Editing a nanobody against an archaeal putative zinc protease

The target is the putative ATP-dependent zinc protease domain-containing protein from Candidatus Woesearchaeota archaeon.

Target sequence: MPSKLNVKKRDVIGIEMPVTIHGLKESKKVKAKIDTGASLSSIDMKLASEVGLSLGNKTKLVKQAHGNTLRPTARVKLTINGETMKTEFTLADRRHLKYKVLIGLNVLKKGGFLIDPLKK

Starting nanobody, numbered sequentially rather than by an antibody scheme: DVQLVESGGGLVQAGGSLRVSCAASGRTSSLPAMGWFRQAPGKEREFVAAIKLSSGSTYYADSVKGRFTISRDSAKNTVYLQMNSLKPEDTAVYYCAASETFTRNLVGVTEEYDYWGQGTQVTVSS

Backbone model:
Amino acid sequence: MPSKLNVKKRDVIGIEMPVTIHGLKESKKVKAKIDTGASLSSIDMKLASEVGLSLGNKTKLVKQAHGNTLRPTARVKLTINGETMKTEFTLADRRHLKYKVLIGLNVLKKGGFLIDPLKK
Amino acid sequence: DVQLVESGGGLVQAGGSLRVSCAASGRTSSLPAMGWFRQAPGKEREFVAAIKLSSGSTYYADSVKGRFTISRDSAKNTVYLQMNSLKPEDTAVYYCAASETFTRNLVGVTEEYDYWGQGTQVTVSS
């Protein structure tokens, strides 16, 4: 029974946010991109290995503008905006991308965040 | 692993007060949240109160706001629930719970709590 879903009481986050990923080996703080167009959050495979995430035996179909792909998944413990949650992430090769972590709707809904594009 | 042991339950007359305690032991460092749930006979377990251990922020079910206060003694890993102005409908087994996660939106969701105590009976007579 959540105690509130009121605009005045929901935290505001930006289009980028520091996120700490907690793995079995270590925790790492990274800057993540906030992406309301993604139903699931995503993490770089190298980063996942570095923190010690265990791959599940499940995959998820990721729908993209140019086609669908199957990706392995992991349940990830993360801290964002002072809140700690566990949820499913897809794993992808993001080694050459600016953001090693993409925060999608599953995290945004769990945290109940409002997004302000002007907030840096 | 975390073990939770409640104490302080009992019988009290309506309008009275009672304080229940929850002692946490084991791997208690860095737990994000602890809280209280209750279950009356024939009913589902329901949220009562929670505290975010890092900040001390508190959260309450509407039915207990203004009457119940959750607090902590982090030096002893003990969480308290002060229950004032008790009503017969507060009669229940009170369970301490702890979680390795905390999100405000899900603070009252039973499935978000990883560890549970055995419960302590609180009975409020009319």

Every structure here is a prediction, and every binding outcome is inferred from those structures, not measured.

Round 1. Introduced into this binder, E100D is predicted to be neutral for binding. This CDR3 residue keeps its backbone hydrogen bond to target K77, while its salt bridge moves from K77 to target K86. The shorter acid seems simply to trade one lysine for another. The starting design remains the running best.

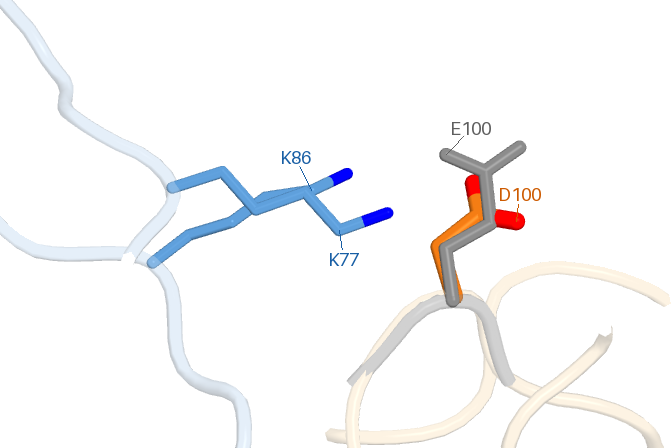
E100D beside target K77 and K86, with the old side chain gray, the new one orange and target residues blue. These views use one predicted model apiece and draw its polar contacts as dashes; the discussion ignores those that don't recur across predictions.

Round 2. Flagging F102Y/N105D/V109Y: predicted to be far looser than the running best. Before these CDR3 edits, F102 hydrogen-bonds backbone to backbone with target T84, N105 grazes target K4, L5 and K109 through G112, and V109 has no stable contact. The variant cannot be placed reliably, so the contacts do not identify a cause.

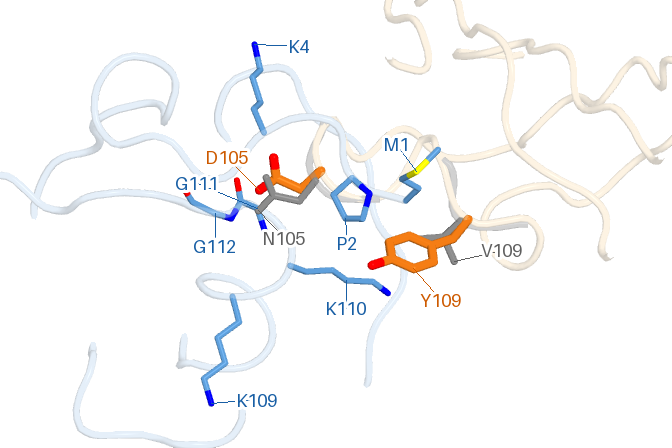
N105D/V109Y laid onto the earlier pose, near target K4, K109 and K110.

Round 3. Owing to P32L/E100D/N105G, the modelled complex weakens greatly. P32 in CDR1 has no steady partner to lose, E100 engages target K77, and N105 only brushes the target. No dependable binding mode emerges afterward. Glycine may make CDR3 too flexible, but its effect is not isolated.

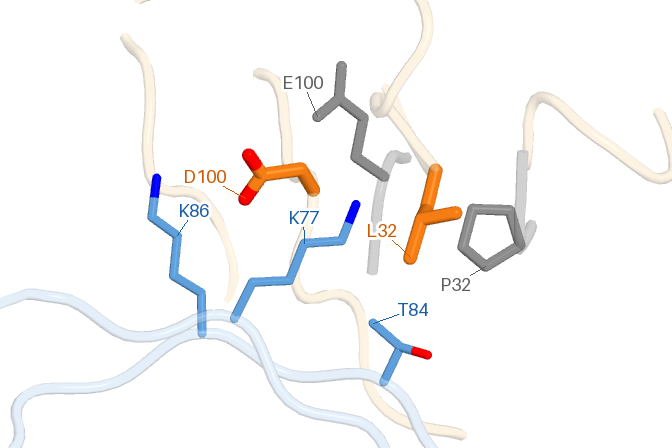
P32L/E100D with target K77, T84 and K86.

Round 4. Judged against the running best, the E100D/N105S/G108L variant's predicted hold is far looser, and its placement is uncertain. E100D alone is neutral, so suspicion falls on shortening the lightly contacting N105 or replacing G108. That glycine has no steady target contact, but may allow a CDR3 turn that leucine resists.

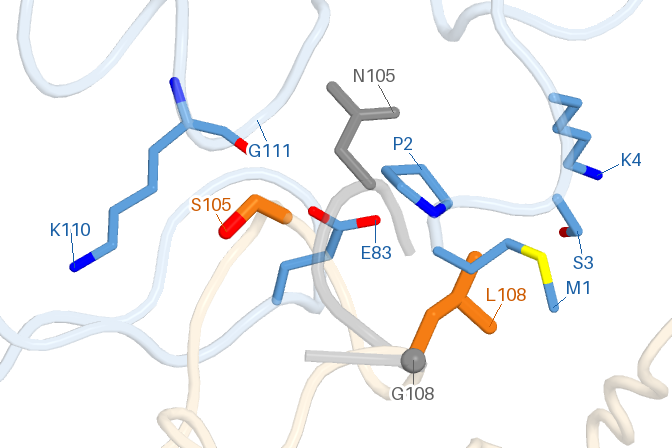
N105S/G108L laid onto the earlier pose, near target M1 through K4, K110 and G111.

Round 5. Introduced alone, P32L is a predicted improvement for binding. Where proline makes no lasting contact, leucine rests against target T84, plausibly because its longer nonpolar side chain reaches across from CDR1. Binder N105 also gains a hydrogen bond to the backbone of target K109. This makes N105G the likelier problem in round 3. P32L is carried forward.

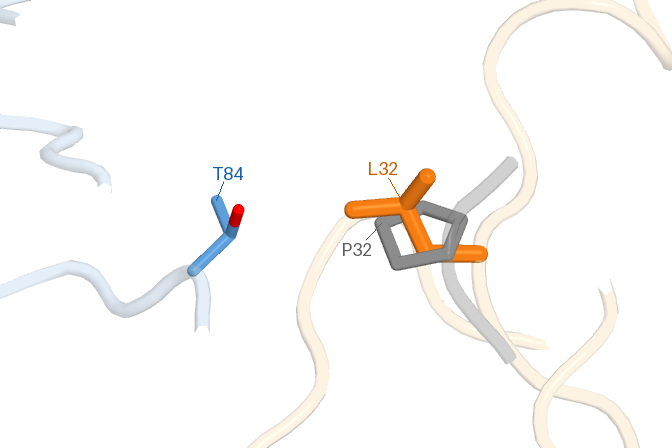
P32L beside target T84.

Round 6. Flagging T103Y: expected to bind far more loosely than the running best. T103 in CDR3 sits against target E83 and M85, whereas the tyrosine variant has no reliable docked position. The likely reading is that a space suited to a small threonine cannot take an aromatic ring.

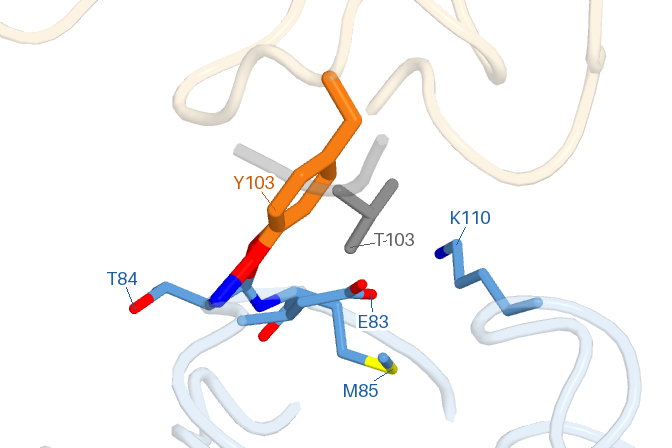
T103Y with target E83, T84, M85 and K110.

Round 7. With T103H/N105E, the predicted complex weakens sharply. In the running best, T103 meets target E83 and M85, and N105 hydrogen-bonds to the backbone of target K109 and K110. The variant's contacts cannot be trusted. Histidine may repeat the crowding suspected for tyrosine, and glutamate cannot donate hydrogen bonds to backbone carbonyls as asparagine can.

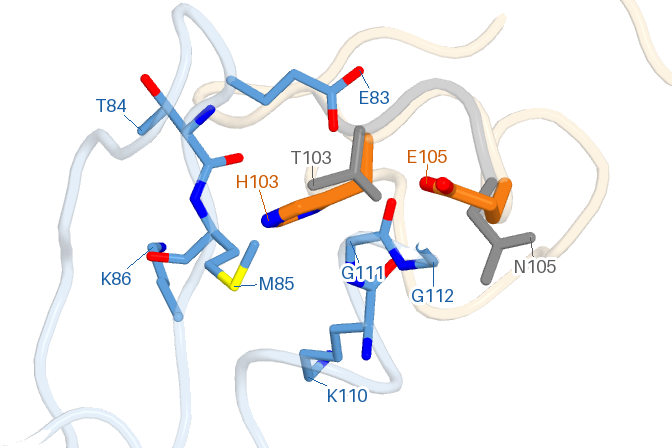
T103H/N105E laid onto the earlier pose, near target E83, M85 and K110.

Round 8. Compared with the running best, L32E/T101N/L106I has a much looser computed hold. Beforehand, L32 touches target T84, T101 lies along target T84, M85 and K86, and L106 leans on target K110. No clear arrangement replaces this. More polar residues at 32 and 101 may spoil the fit around T84, though isoleucine's different branching could also matter.

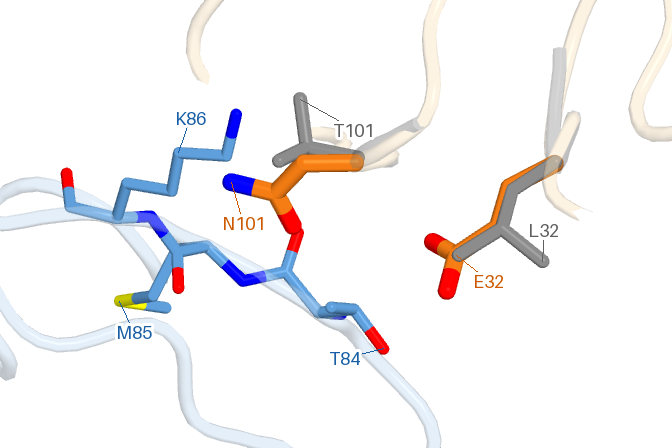
L32E/T101N laid onto the earlier pose, with target T84, M85 and K86.

Round 9. In this binder, E100D/L106I is a large predicted setback. With no trustworthy placement, neither the backbone bond from position 100 to target K77 nor the contact from 106 to target K110 can be confirmed. Since E100D is tolerated in the starting design, isoleucine is the stronger suspect, perhaps because branching next to the backbone strains the loop.

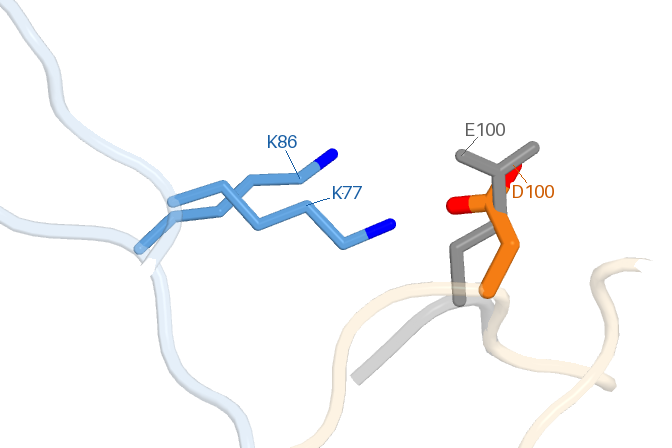
E100D laid onto the earlier pose, with target K77 and K86.

Round 10. Flagging K52R/N105R: predicted to be tighter than the running best. R52 in CDR2 preserves the hydrogen bond to the backbone of target G82, and R105 preserves those to the backbone of target K109 and K110. Binder T103 loses contact with target E83 and M85. Arginine is a versatile donor for backbone carbonyls, but these contacts do not explain the gain. Both edits are carried forward.

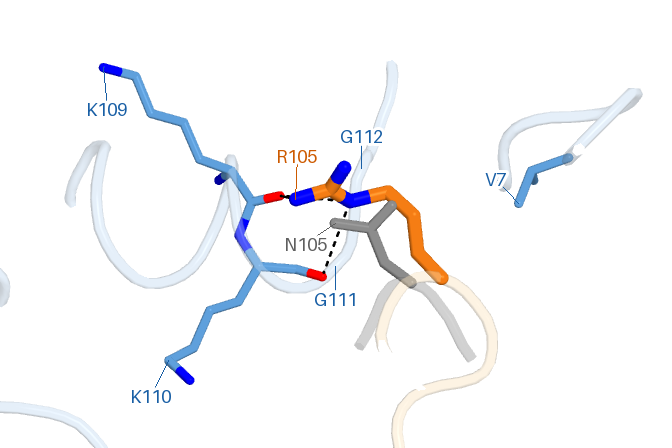
N105R with target V7 and K109 through G112.

Round 11. Owing to S30I/E100D/L106Y, the modelled complex strengthens. D100 forms salt bridges with target K77 and K86, where E100 in the running best bridges only K86. Y106 keeps leucine's contact with target K110 and adds target K4, as suits a broad ring lying against lysine's hydrocarbon stem. Position 30 in CDR1 has no steady contact either way. Elsewhere, binder Y59 meets target L5, T103 regains target E83 and M85, and R105 loses its bond to target K110. The credit cannot be divided, and all three edits are carried forward.

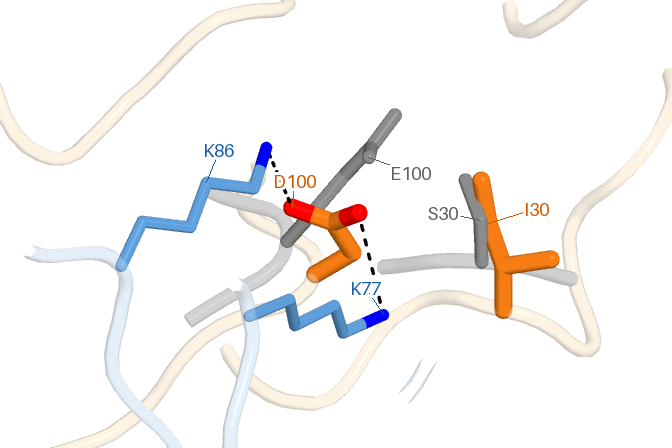
S30I/E100D with target K77 and K86.

Round 12. Judged against the running best, the D100N/F102H/G108R variant's expected hold is far looser. It finds no convincing position on the target. Asparagine removes the charge that pairs with target K77 and K86, while histidine might disturb the backbone pairing of F102 with target T84. Arginine adds bulk where G108 skims target P2, S3 and L5. Any of these could contribute.

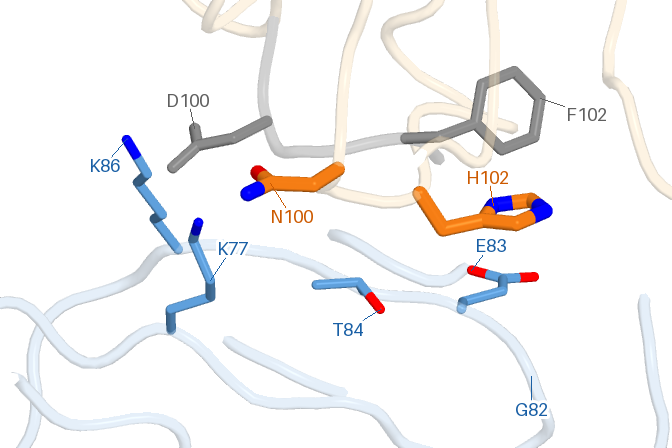
D100N/F102H with target K77, T84 and K86.

Round 13. Introduced into CDR2, R52I/Y59L is a major setback for predicted binding. Isoleucine cannot supply arginine's hydrogen bond to the backbone of target G82, and L59 loses tyrosine's contact with target L5. The binder shifts, also losing the backbone hydrogen bond from R104 to target E83 and the contact of V109 with target K4. CDR2 therefore seems to help hold CDR3 in place.

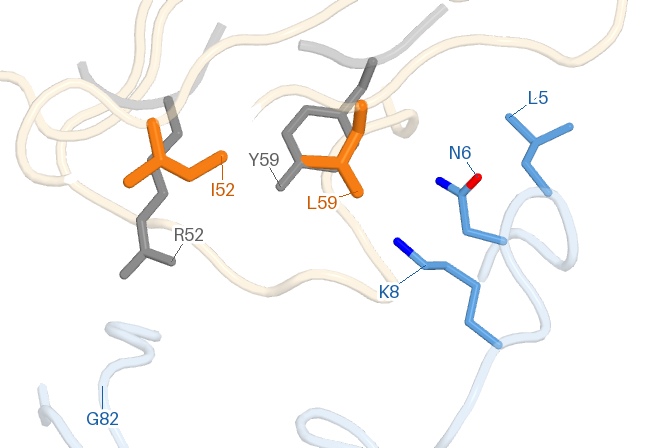
R52I/Y59L with target L5, N6, K8 and G82.

Round 14. Flagging T101L/F102M/Y106K: computed to be far looser than the running best, with no well-defined complex. Leucine may be too large where T101 fits along target T84 through K86, and methionine may support the backbone pairing with T84 less well than F102. Lysine at 106 puts a positive charge where tyrosine meets target K4 and K110, inviting repulsion.

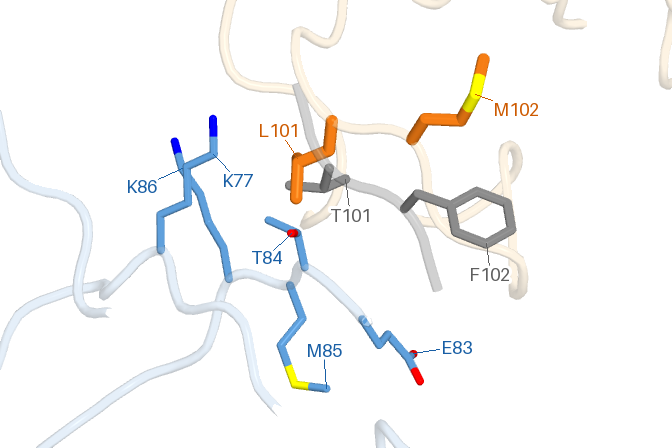
T101L/F102M with target K77 and E83 through K86.

Round 15. With R52N/R105A/V107L, the predicted complex weakens greatly. N52 loses the bond to target G82. A105 only grazes target V7, giving up arginine's closer contact there and its hydrogen bonds with the backbone of target L5 and K109. L107 touches target L5 as valine does. Binder T103 gains target K110, but T101 slips off target T84, and both T103 and the R104 backbone let go of target E83. Losing the arginines' reach is the likeliest explanation.

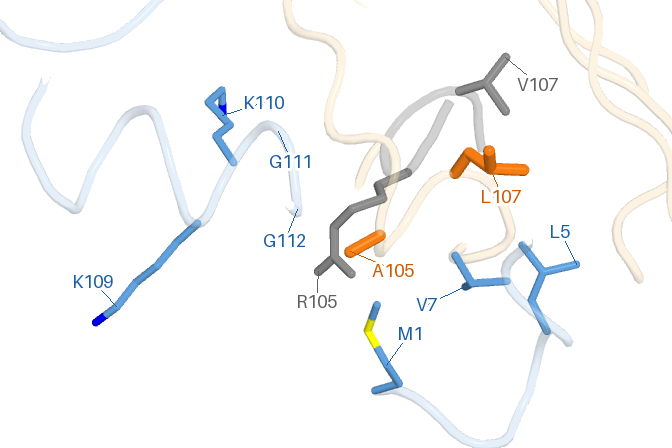
R105A/V107L with target L5, V7, K109 and K110.

Round 16. Against the running best, the D100E/T101V/Y106S variant's modelled hold is looser. E100 and V101 retain their predecessors' contacts, but the small S106 no longer reaches target K4 or K110. Binder R105 exchanges its hydrogen bonds with target L5 and K109 for contact with target G111 and G112, and V109 leaves target K4. The missing ring is a plausible cause, though it is not tested alone.

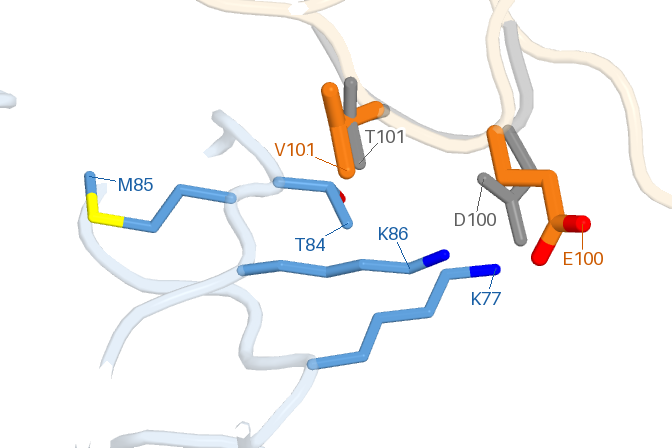
D100E/T101V with target K77, T84, M85 and K86.

The overall best is the round 11 design, S30I/P32L/K52R/E100D/N105R/L106Y. It is predicted to bind far better than the start, with a confidently modelled interface.

Final sequence: DVQLVESGGGLVQAGGSLRVSCAASGRTSILLAMGWFRQAPGKEREFVAAIRLSSGSTYYADSVKGRFTISRDSAKNTVYLQMNSLKPEDTAVYYCAASDTFTRRYVGVTEEYDYWGQGTQVTVSS

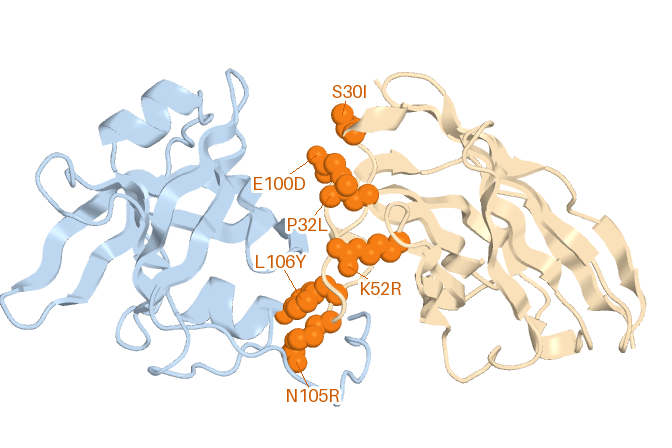
The final complex, with the target pale blue, the binder pale orange and side chains that differ from the start as orange spheres.

The predictions favor a binder whose CDR3 lies along the target's E83 to K86 strand, with compact threonines at 101 and 103, the F102 backbone paired with target T84, and nonpolar L32 alongside. Complementary charges surround this core. Binder D100 pairs with target K77 and K86, D114 with target K86, E112 with target K110, and R104 with target D11 and E83. Either acid at 100 appears workable.

They also favor long hydrogen-bond donors at binder 52 and 105, best seen as the arginine pair reaching the target backbone at G82 and K109. Tyrosine at 106 suits target K4 and K110, while binder F47, Y59 and V107 offer nonpolar surface to target L5.

The clearest thing to avoid is a bulky ring at binder 103. With less certainty, because the edits come in groups, the predictions disfavor small or acidic residues at 105, shorter side chains at 52, isoleucine, lysine or serine at 106, and large replacements for G108.